Interviewer: How does a binder grip a site where acidic side chains and arginines flank a phenylalanine and a serine? That is the problem posed by this DUF2087 domain-containing protein from Streptomycetaceae.

The target is: MSENAATGPRAVTALFPRGRLTAIPRKTARREQVLVHLSETLFERDRDYSEREVNEALLTVHDDFSALRRHLVIGGHLSRTRDGSSYRRGK

The starting 90-residue minibinder is: LEMYKRFYRVNERKIEALLRKAGGNRAMLSALRNAQNILRELERALEEAERNGGKDEALIYRIGRLVDPATDNILIALPILDELEEAAAQ

Structure prediction before any mutation:
Amino acid sequence: MSENAATGPRAVTALFPRGRLTAIPRKTARREQVLVHLSETLFERDRDYSEREVNEALLTVHDDFSALRRHLVIGGHLSRTRDGSSYRRGK
Amino acid sequence: LEMYKRFYRVNERKIEALLRKAGGNRAMLSALRNAQNILRELERALEEAERNGGKDEALIYRIGRLVDPATDNILIALPILDELEEAAAQ
């Protein structure tokens, strides 16, 4: 039973039973996998989103949308304006 | 409006659970108390917004601006809890 082999992108969907994330991982590597997955599946590149649109997209997969959004921004997966009026995919 | 009520319910419970685990750690307690204070302000604003039928756009905007500061304080507490739990396991 190799947890490291299961932490690649191919294994991240196991964290979404029935399409919903049950908990935000506390371990940094696994959390990063979740954040990459969310950015790729929920948000298009070269498109601006309002804060409401980001929150609503995250709510489709998890109740704690604010923690996910903050992790996405802090990790560089989303970038936002200083006042939070616009979000877009980061690098 | 329902999104912010969900935010309040989820995070109130999270703060309470984390406070029980803080064990006197000053940085963790300070962050959690800051988050709790922000949530109390958010709760009052939610109650006002409901009385106005959710039509006061300026109030809803103000409620939305409280989300990240509260979240950031909770996120400060989580790594501290991880450290406390690792120390207790040794």

Designer: Every structure and effect here is computed rather than measured, with outcomes resting on how a model rates the interface. Each variant edits the parent, the best binder so far, and is carried forward only if it ranks better.

Interviewer: Do valine in place of Thr71, serine in place of Asp72 and phenylalanine in place of Leu78 help, hurt or neither?

Designer: They are predicted to hurt. Binder helix 3 loses a hydrogen bond to target Ser66, and its salt bridge to target Arg70 becomes a hydrogen bond. New packing between Phe78 and target Arg26 apparently cannot compensate.

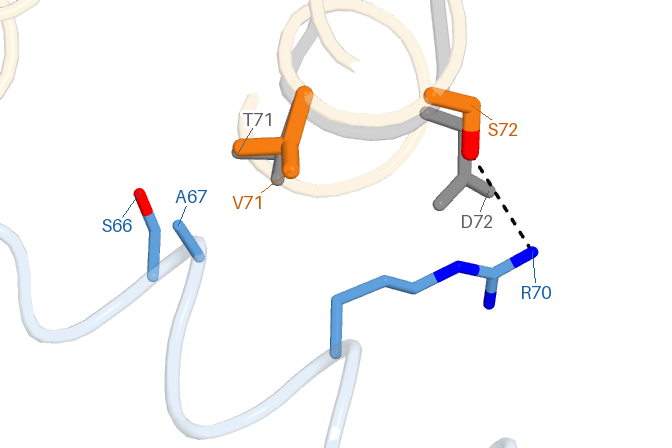
Valine in place of Thr71 and serine in place of Asp72, with old side chains gray, new ones orange, and target Ser66, Ala67 and Arg70 blue. Throughout, dashed lines are the polar contacts of just the one model drawn; some don't hold up in repeat predictions, and the text doesn't count them.

Interviewer: Predict how glutamine in place of Phe7 and alanine in place of Pro69 affect complex formation.

Designer: It is predicted to be favoured, so this becomes the parent. In helix 1, Gln7 keeps phenylalanine's packing against target Phe65 and Ser66, adding hydrogen bonds to their backbone and to target Asp64. Binder Asp68 also trades a salt bridge with target Arg80 for a hydrogen bond to Ser66. Glutamine's amide plausibly suits this polar patch, but Ala69, though without steady contact, may help by removing a proline from helix 3.

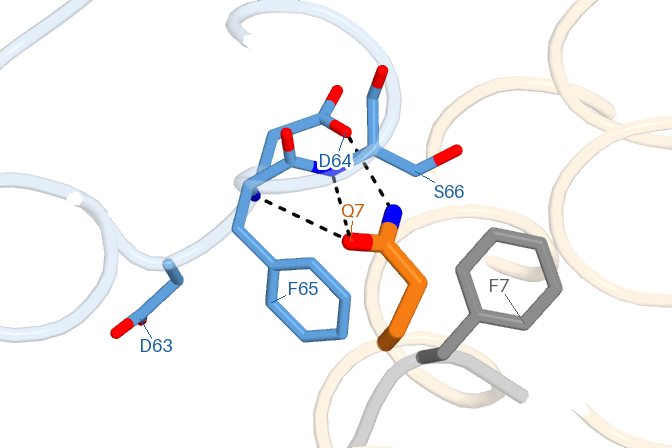
Glutamine in place of Phe7, beside target Asp64, Phe65 and Ser66.

Interviewer: With methionine in place of Gln7, glutamine in place of Val67 and methionine in place of Leu81, would binding get stronger?

Designer: No, it is predicted to weaken. Met7 preserves the packing but loses the hydrogen bonds, the likely cost. Binder positions 67 and 81 only graze the target, before and after.

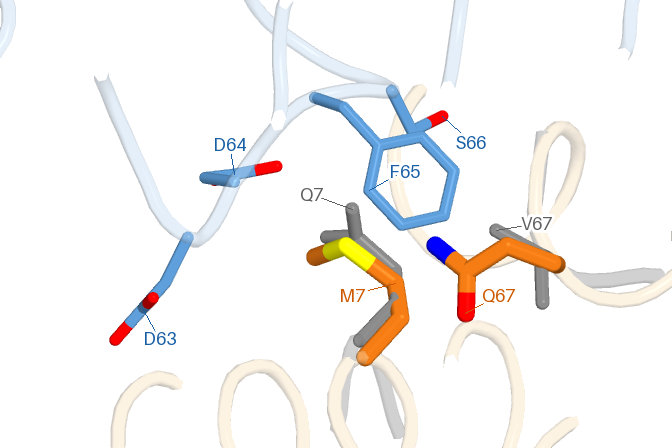
Methionine in place of Gln7 and glutamine in place of Val67, near target Asp64, Phe65 and Ser66.

Interviewer: What happens with leucine in place of Gln7, arginine in place of Lys14 and glutamate in place of Asp68?

Designer: Predicted binding deteriorates sharply, and the model cannot place the binder reliably. Leucine lacks glutamine's amide. The other edits keep their charges, but longer side chains may disturb the salt bridges from Lys14 to target Asp64 and from Asp68 to target Arg69.

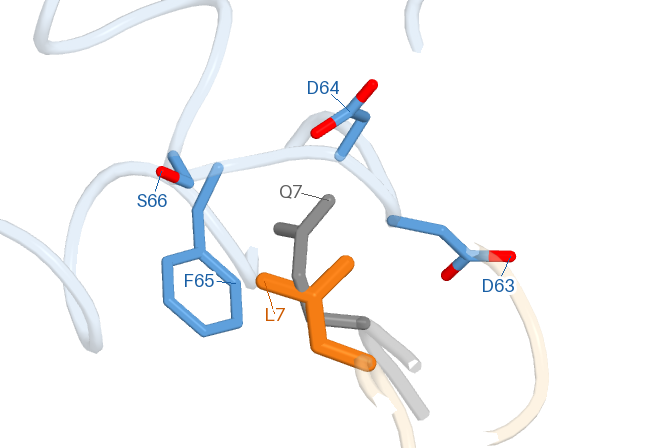
Leucine in place of Gln7, beside target Asp64, Phe65 and Ser66.

Interviewer: Rate threonine in place of Asp68 with proline in place of Asp82.

Designer: The pair hurts in the prediction. Thr68 reduces the salt bridge with target Arg69 to a hydrogen bond and drops the bond to target Ser66. Pro82 loses a salt bridge to target Arg26 and may distort helix 3.

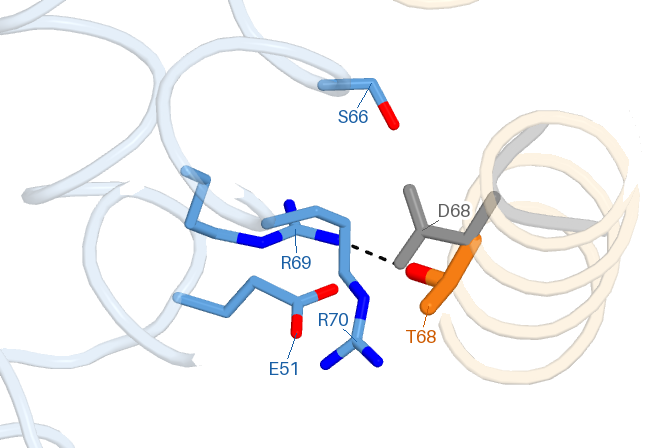
Threonine in place of Asp68, near target Ser66 and Arg69.

Interviewer: How does complex formation respond to phenylalanine in place of Lys5, methionine in place of Leu42 and alanine in place of Val67?

Designer: It is predicted to be favoured, and all three edits enter the parent. The contacts don't explain why: binder positions 5 and 42 have no steady target partner, and Ala67, like valine, merely brushes target Ser66.

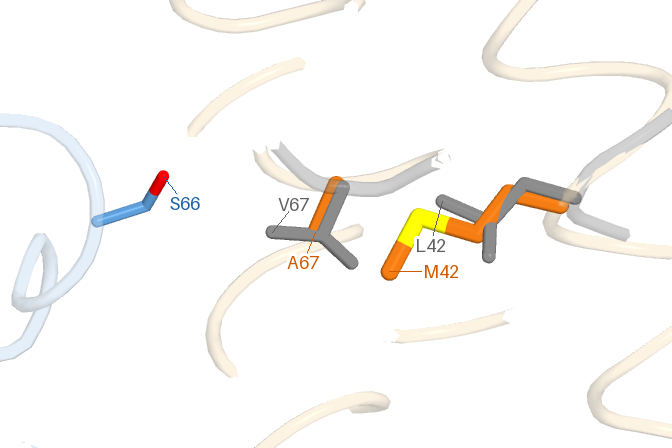
Alanine in place of Val67 and methionine in place of Leu42, with target Ser66.

Interviewer: Would leucine in place of Lys14, serine in place of Leu75 and arginine in place of Glu85 strengthen binding?

Designer: No, it is expected to weaken greatly, with no dependable arrangement of the complex. In the parent, Lys14 and Glu85 pair with target Asp64 and Arg26, while Leu75 rests against target Arg70. Removing one charge, reversing another and shrinking the leucine probably undermines these contacts.

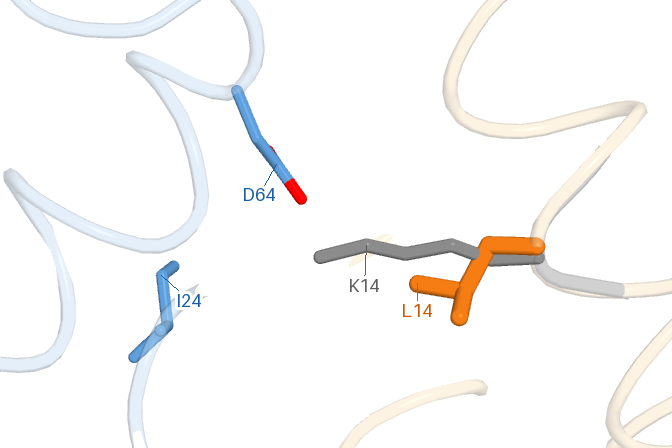
Leucine in place of Lys14, overlaid on the parent's pose, with target Ile24 and Asp64.

Interviewer: What happens with leucine in place of Gln7, tryptophan in place of Asp68 and leucine in place of Thr71?

Designer: Modelled binding deteriorates steeply, leaving the binder's position uncertain. All three parent residues hydrogen-bond to target Ser66, a network these hydrophobic replacements are unlikely to reproduce.

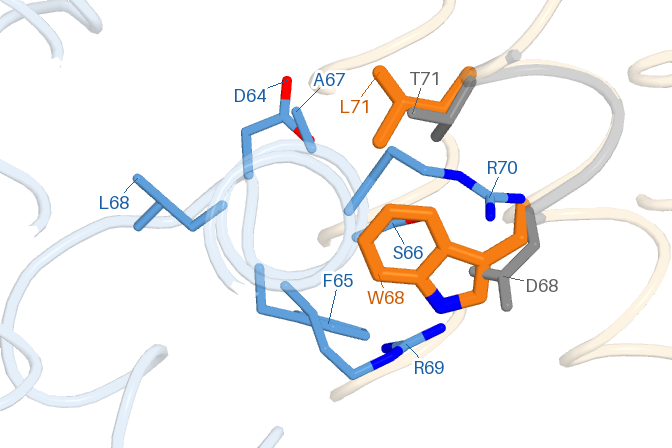
Tryptophan in place of Asp68 and leucine in place of Thr71, overlaid on the parent's pose, near target Ser66, Arg69 and Arg70.

Interviewer: How do you rate arginine in place of Glu47 with alanine in place of Gly54?

Designer: Neutral, by prediction, so the parent stays. These positions, in helix 2 and a loop, make no lasting target contact in either form.

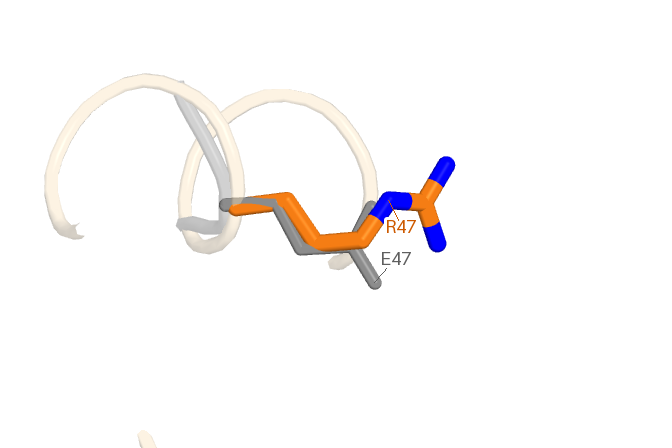
Arginine in place of Glu47, with no target residue close enough to draw.

Interviewer: Predict complex formation with arginine in place of Val10, leucine in place of Asp68 and serine in place of Thr71.

Designer: It is predicted to be strongly disfavoured, and no trustworthy pose emerges. Arginine may crowd the spot where Val10 meets target Asp63 and Asp64. Leucine cannot form a salt bridge with target Arg69, and serine may lose Thr71's packing against target Ser66 and Ala67.

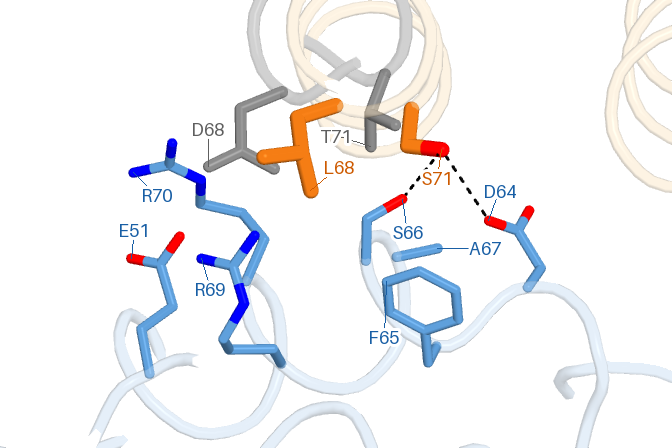
Leucine in place of Asp68 and serine in place of Thr71, near target Ser66, Ala67 and Arg69.

Interviewer: Would arginine in place of Asn34 and alanine in place of Leu39 make binding stronger?

Designer: No, predicted binding stays about the same, and neither edit is kept. Both helix 2 positions lack steady target contacts before and after.

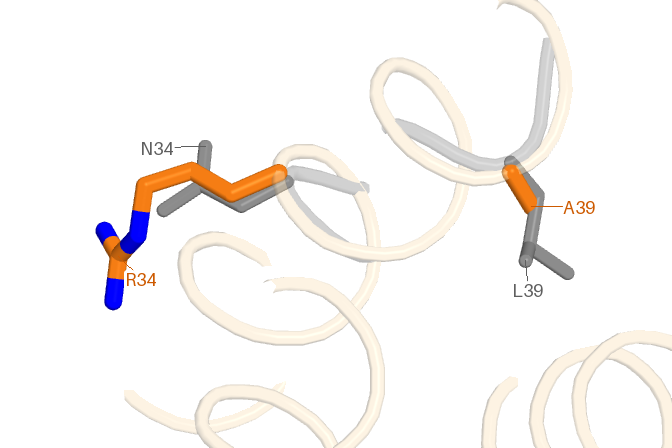
Arginine in place of Asn34 and alanine in place of Leu39, with no target residue within drawing range.

Interviewer: What follows from lysine in place of Asn11, alanine in place of Asp68 and valine in place of Asp82?

Designer: Computed binding falls sharply, with no reliable placement. Asn11 hardly reaches target Asp64, so the likelier cause is removing the carboxylates that pair with target Arg69 and Arg26.

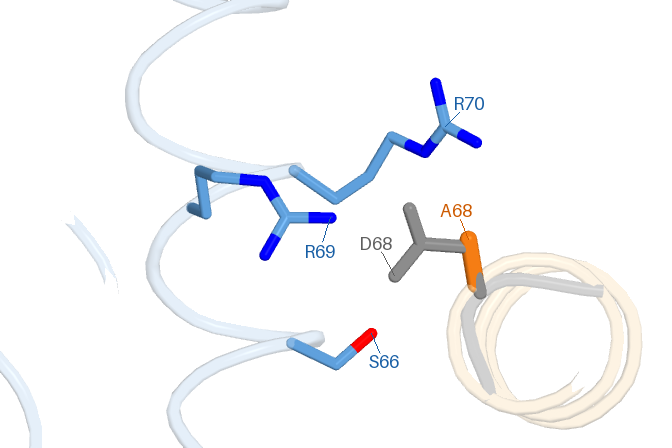
Alanine in place of Asp68, overlaid on the parent's pose, near target Ser66, Arg69 and Arg70.

Interviewer: Rate isoleucine in place of Val10, valine in place of Leu81 and arginine in place of Glu85.

Designer: They are predicted to hurt badly. Ile10 and Val81 keep much the same contacts, but Arg85 turns the salt bridge with target Arg26 into a meeting of positive charges. That repulsion is a plausible cause, though binder Thr71 also loses its hydrogen bond to target Ser66 while Gln7 gains one.

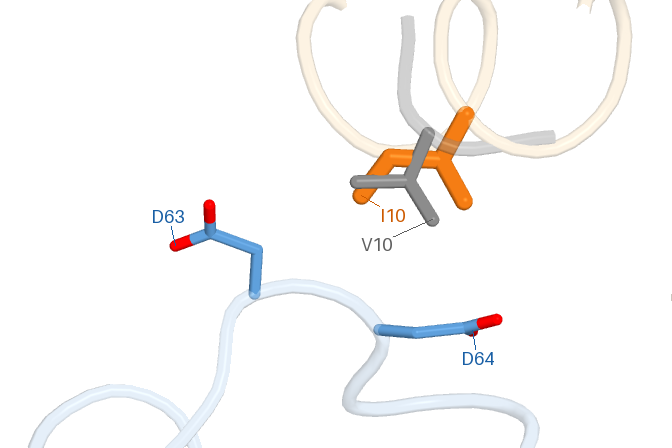
Isoleucine in place of Val10, beside target Asp63 and Asp64.

Interviewer: How does complex formation fare with asparagine in place of Gln7, arginine in place of Asn11 and tryptophan in place of Asp68?

Designer: It is predicted to be heavily disfavoured, and the docking is uncertain. Asparagine's shorter amide may not reach the target backbone, while tryptophan puts uncharged bulk where aspartate pairs with target Arg69.

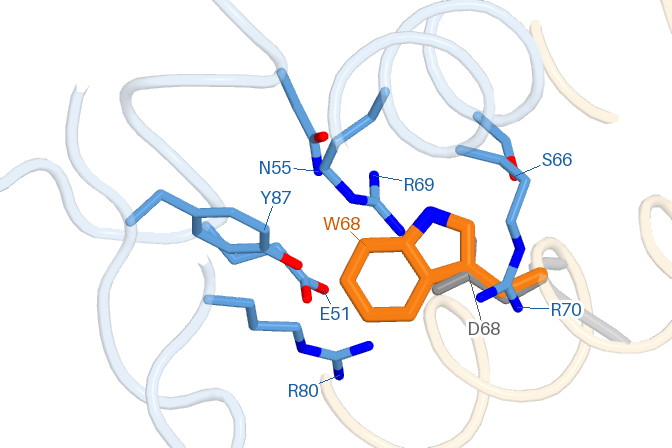
Tryptophan in place of Asp68, overlaid on the parent's pose, near target Glu51, Ser66 and Arg69.

Interviewer: Would binding strengthen with alanine in place of Arg6 and serine in place of Val10?

Designer: No, it is expected to weaken. Ala6 gives up arginine's salt bridge to target Asp63 and most of its contact with target Leu59. Ser10 still lies against target Asp64 but no longer Asp63. The smaller side chains seem to cover this loop less well.

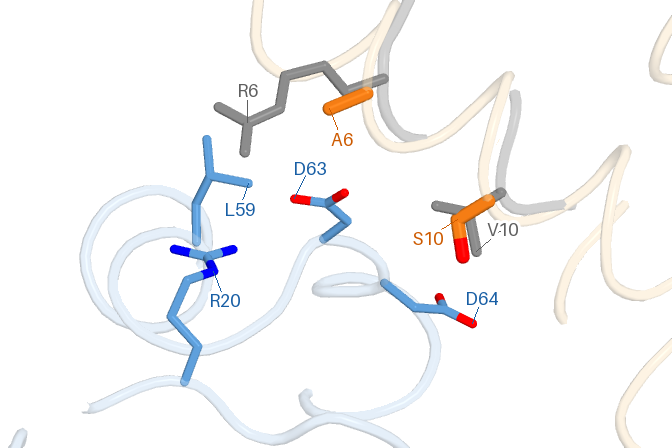
Alanine in place of Arg6 and serine in place of Val10, near target Leu59, Asp63 and Asp64.

Interviewer: What happens with isoleucine in place of Lys14, phenylalanine in place of Leu81 and aspartate in place of Glu85?

Designer: Predicted binding deteriorates greatly, without a credible pose. Isoleucine cannot replace lysine's salt bridge to target Asp64. Near target Arg26, aspartate may fall short of glutamate's reach, and phenylalanine adds bulk.

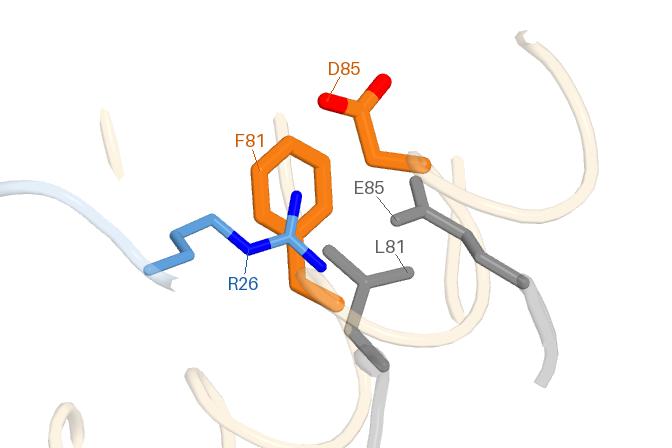
Aspartate in place of Glu85 and phenylalanine in place of Leu81, overlaid on the parent's pose, beside target Arg26.

Interviewer: Which design is best overall?

Designer: The one carrying Gln7 and Ala69, joined by Phe5, Met42 and Ala67. It ranks far above the start, with a confidently predicted interface.

Its sequence is: LEMYFRQYRVNERKIEALLRKAGGNRAMLSALRNAQNILREMERALEEAERNGGKDEALIYRIGRLADAATDNILIALPILDELEEAAAQ

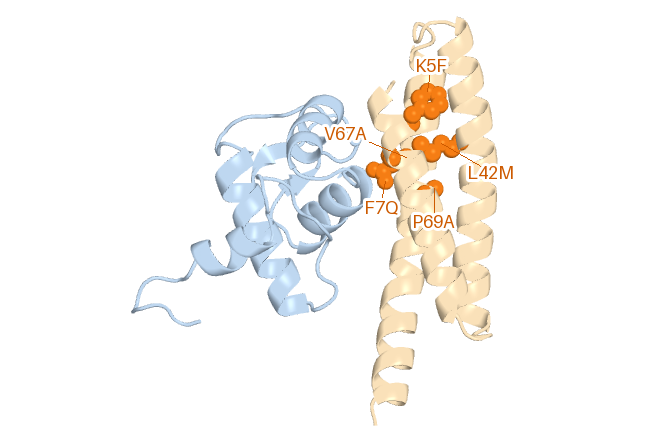
The whole final complex, with the target pale blue, the binder pale orange and side chains that differ from the start as orange spheres.

Interviewer: What does this target want from a binder?

Designer: The predictions favour a hydrogen-bonded centre, with binder Gln7, Asp68 and Thr71 gathered around target Ser66. On helix 1, they favour positive Arg6 and Lys14 facing target Asp63 and Asp64, with Val10 packed against that loop and Met3 and Tyr4 against target Phe65. On helix 3, they favour acids facing the target's arginines: Asp68 for Arg69, Asp72 for Arg70, and Asp82 and Glu85 for Arg26. Binder Leu75 adds nonpolar packing against target Arg70, and binder Arg65 pairs with target Glu51.

Because the edits come in groups, each residue's share is an inference. Still, the predictions argue against making the polar centre hydrophobic, stripping away salt bridges or putting positive charge beside target Arg26. Every variant that replaces binder Asp68 ranks lower, even the one with glutamate, so reach may matter as well as charge.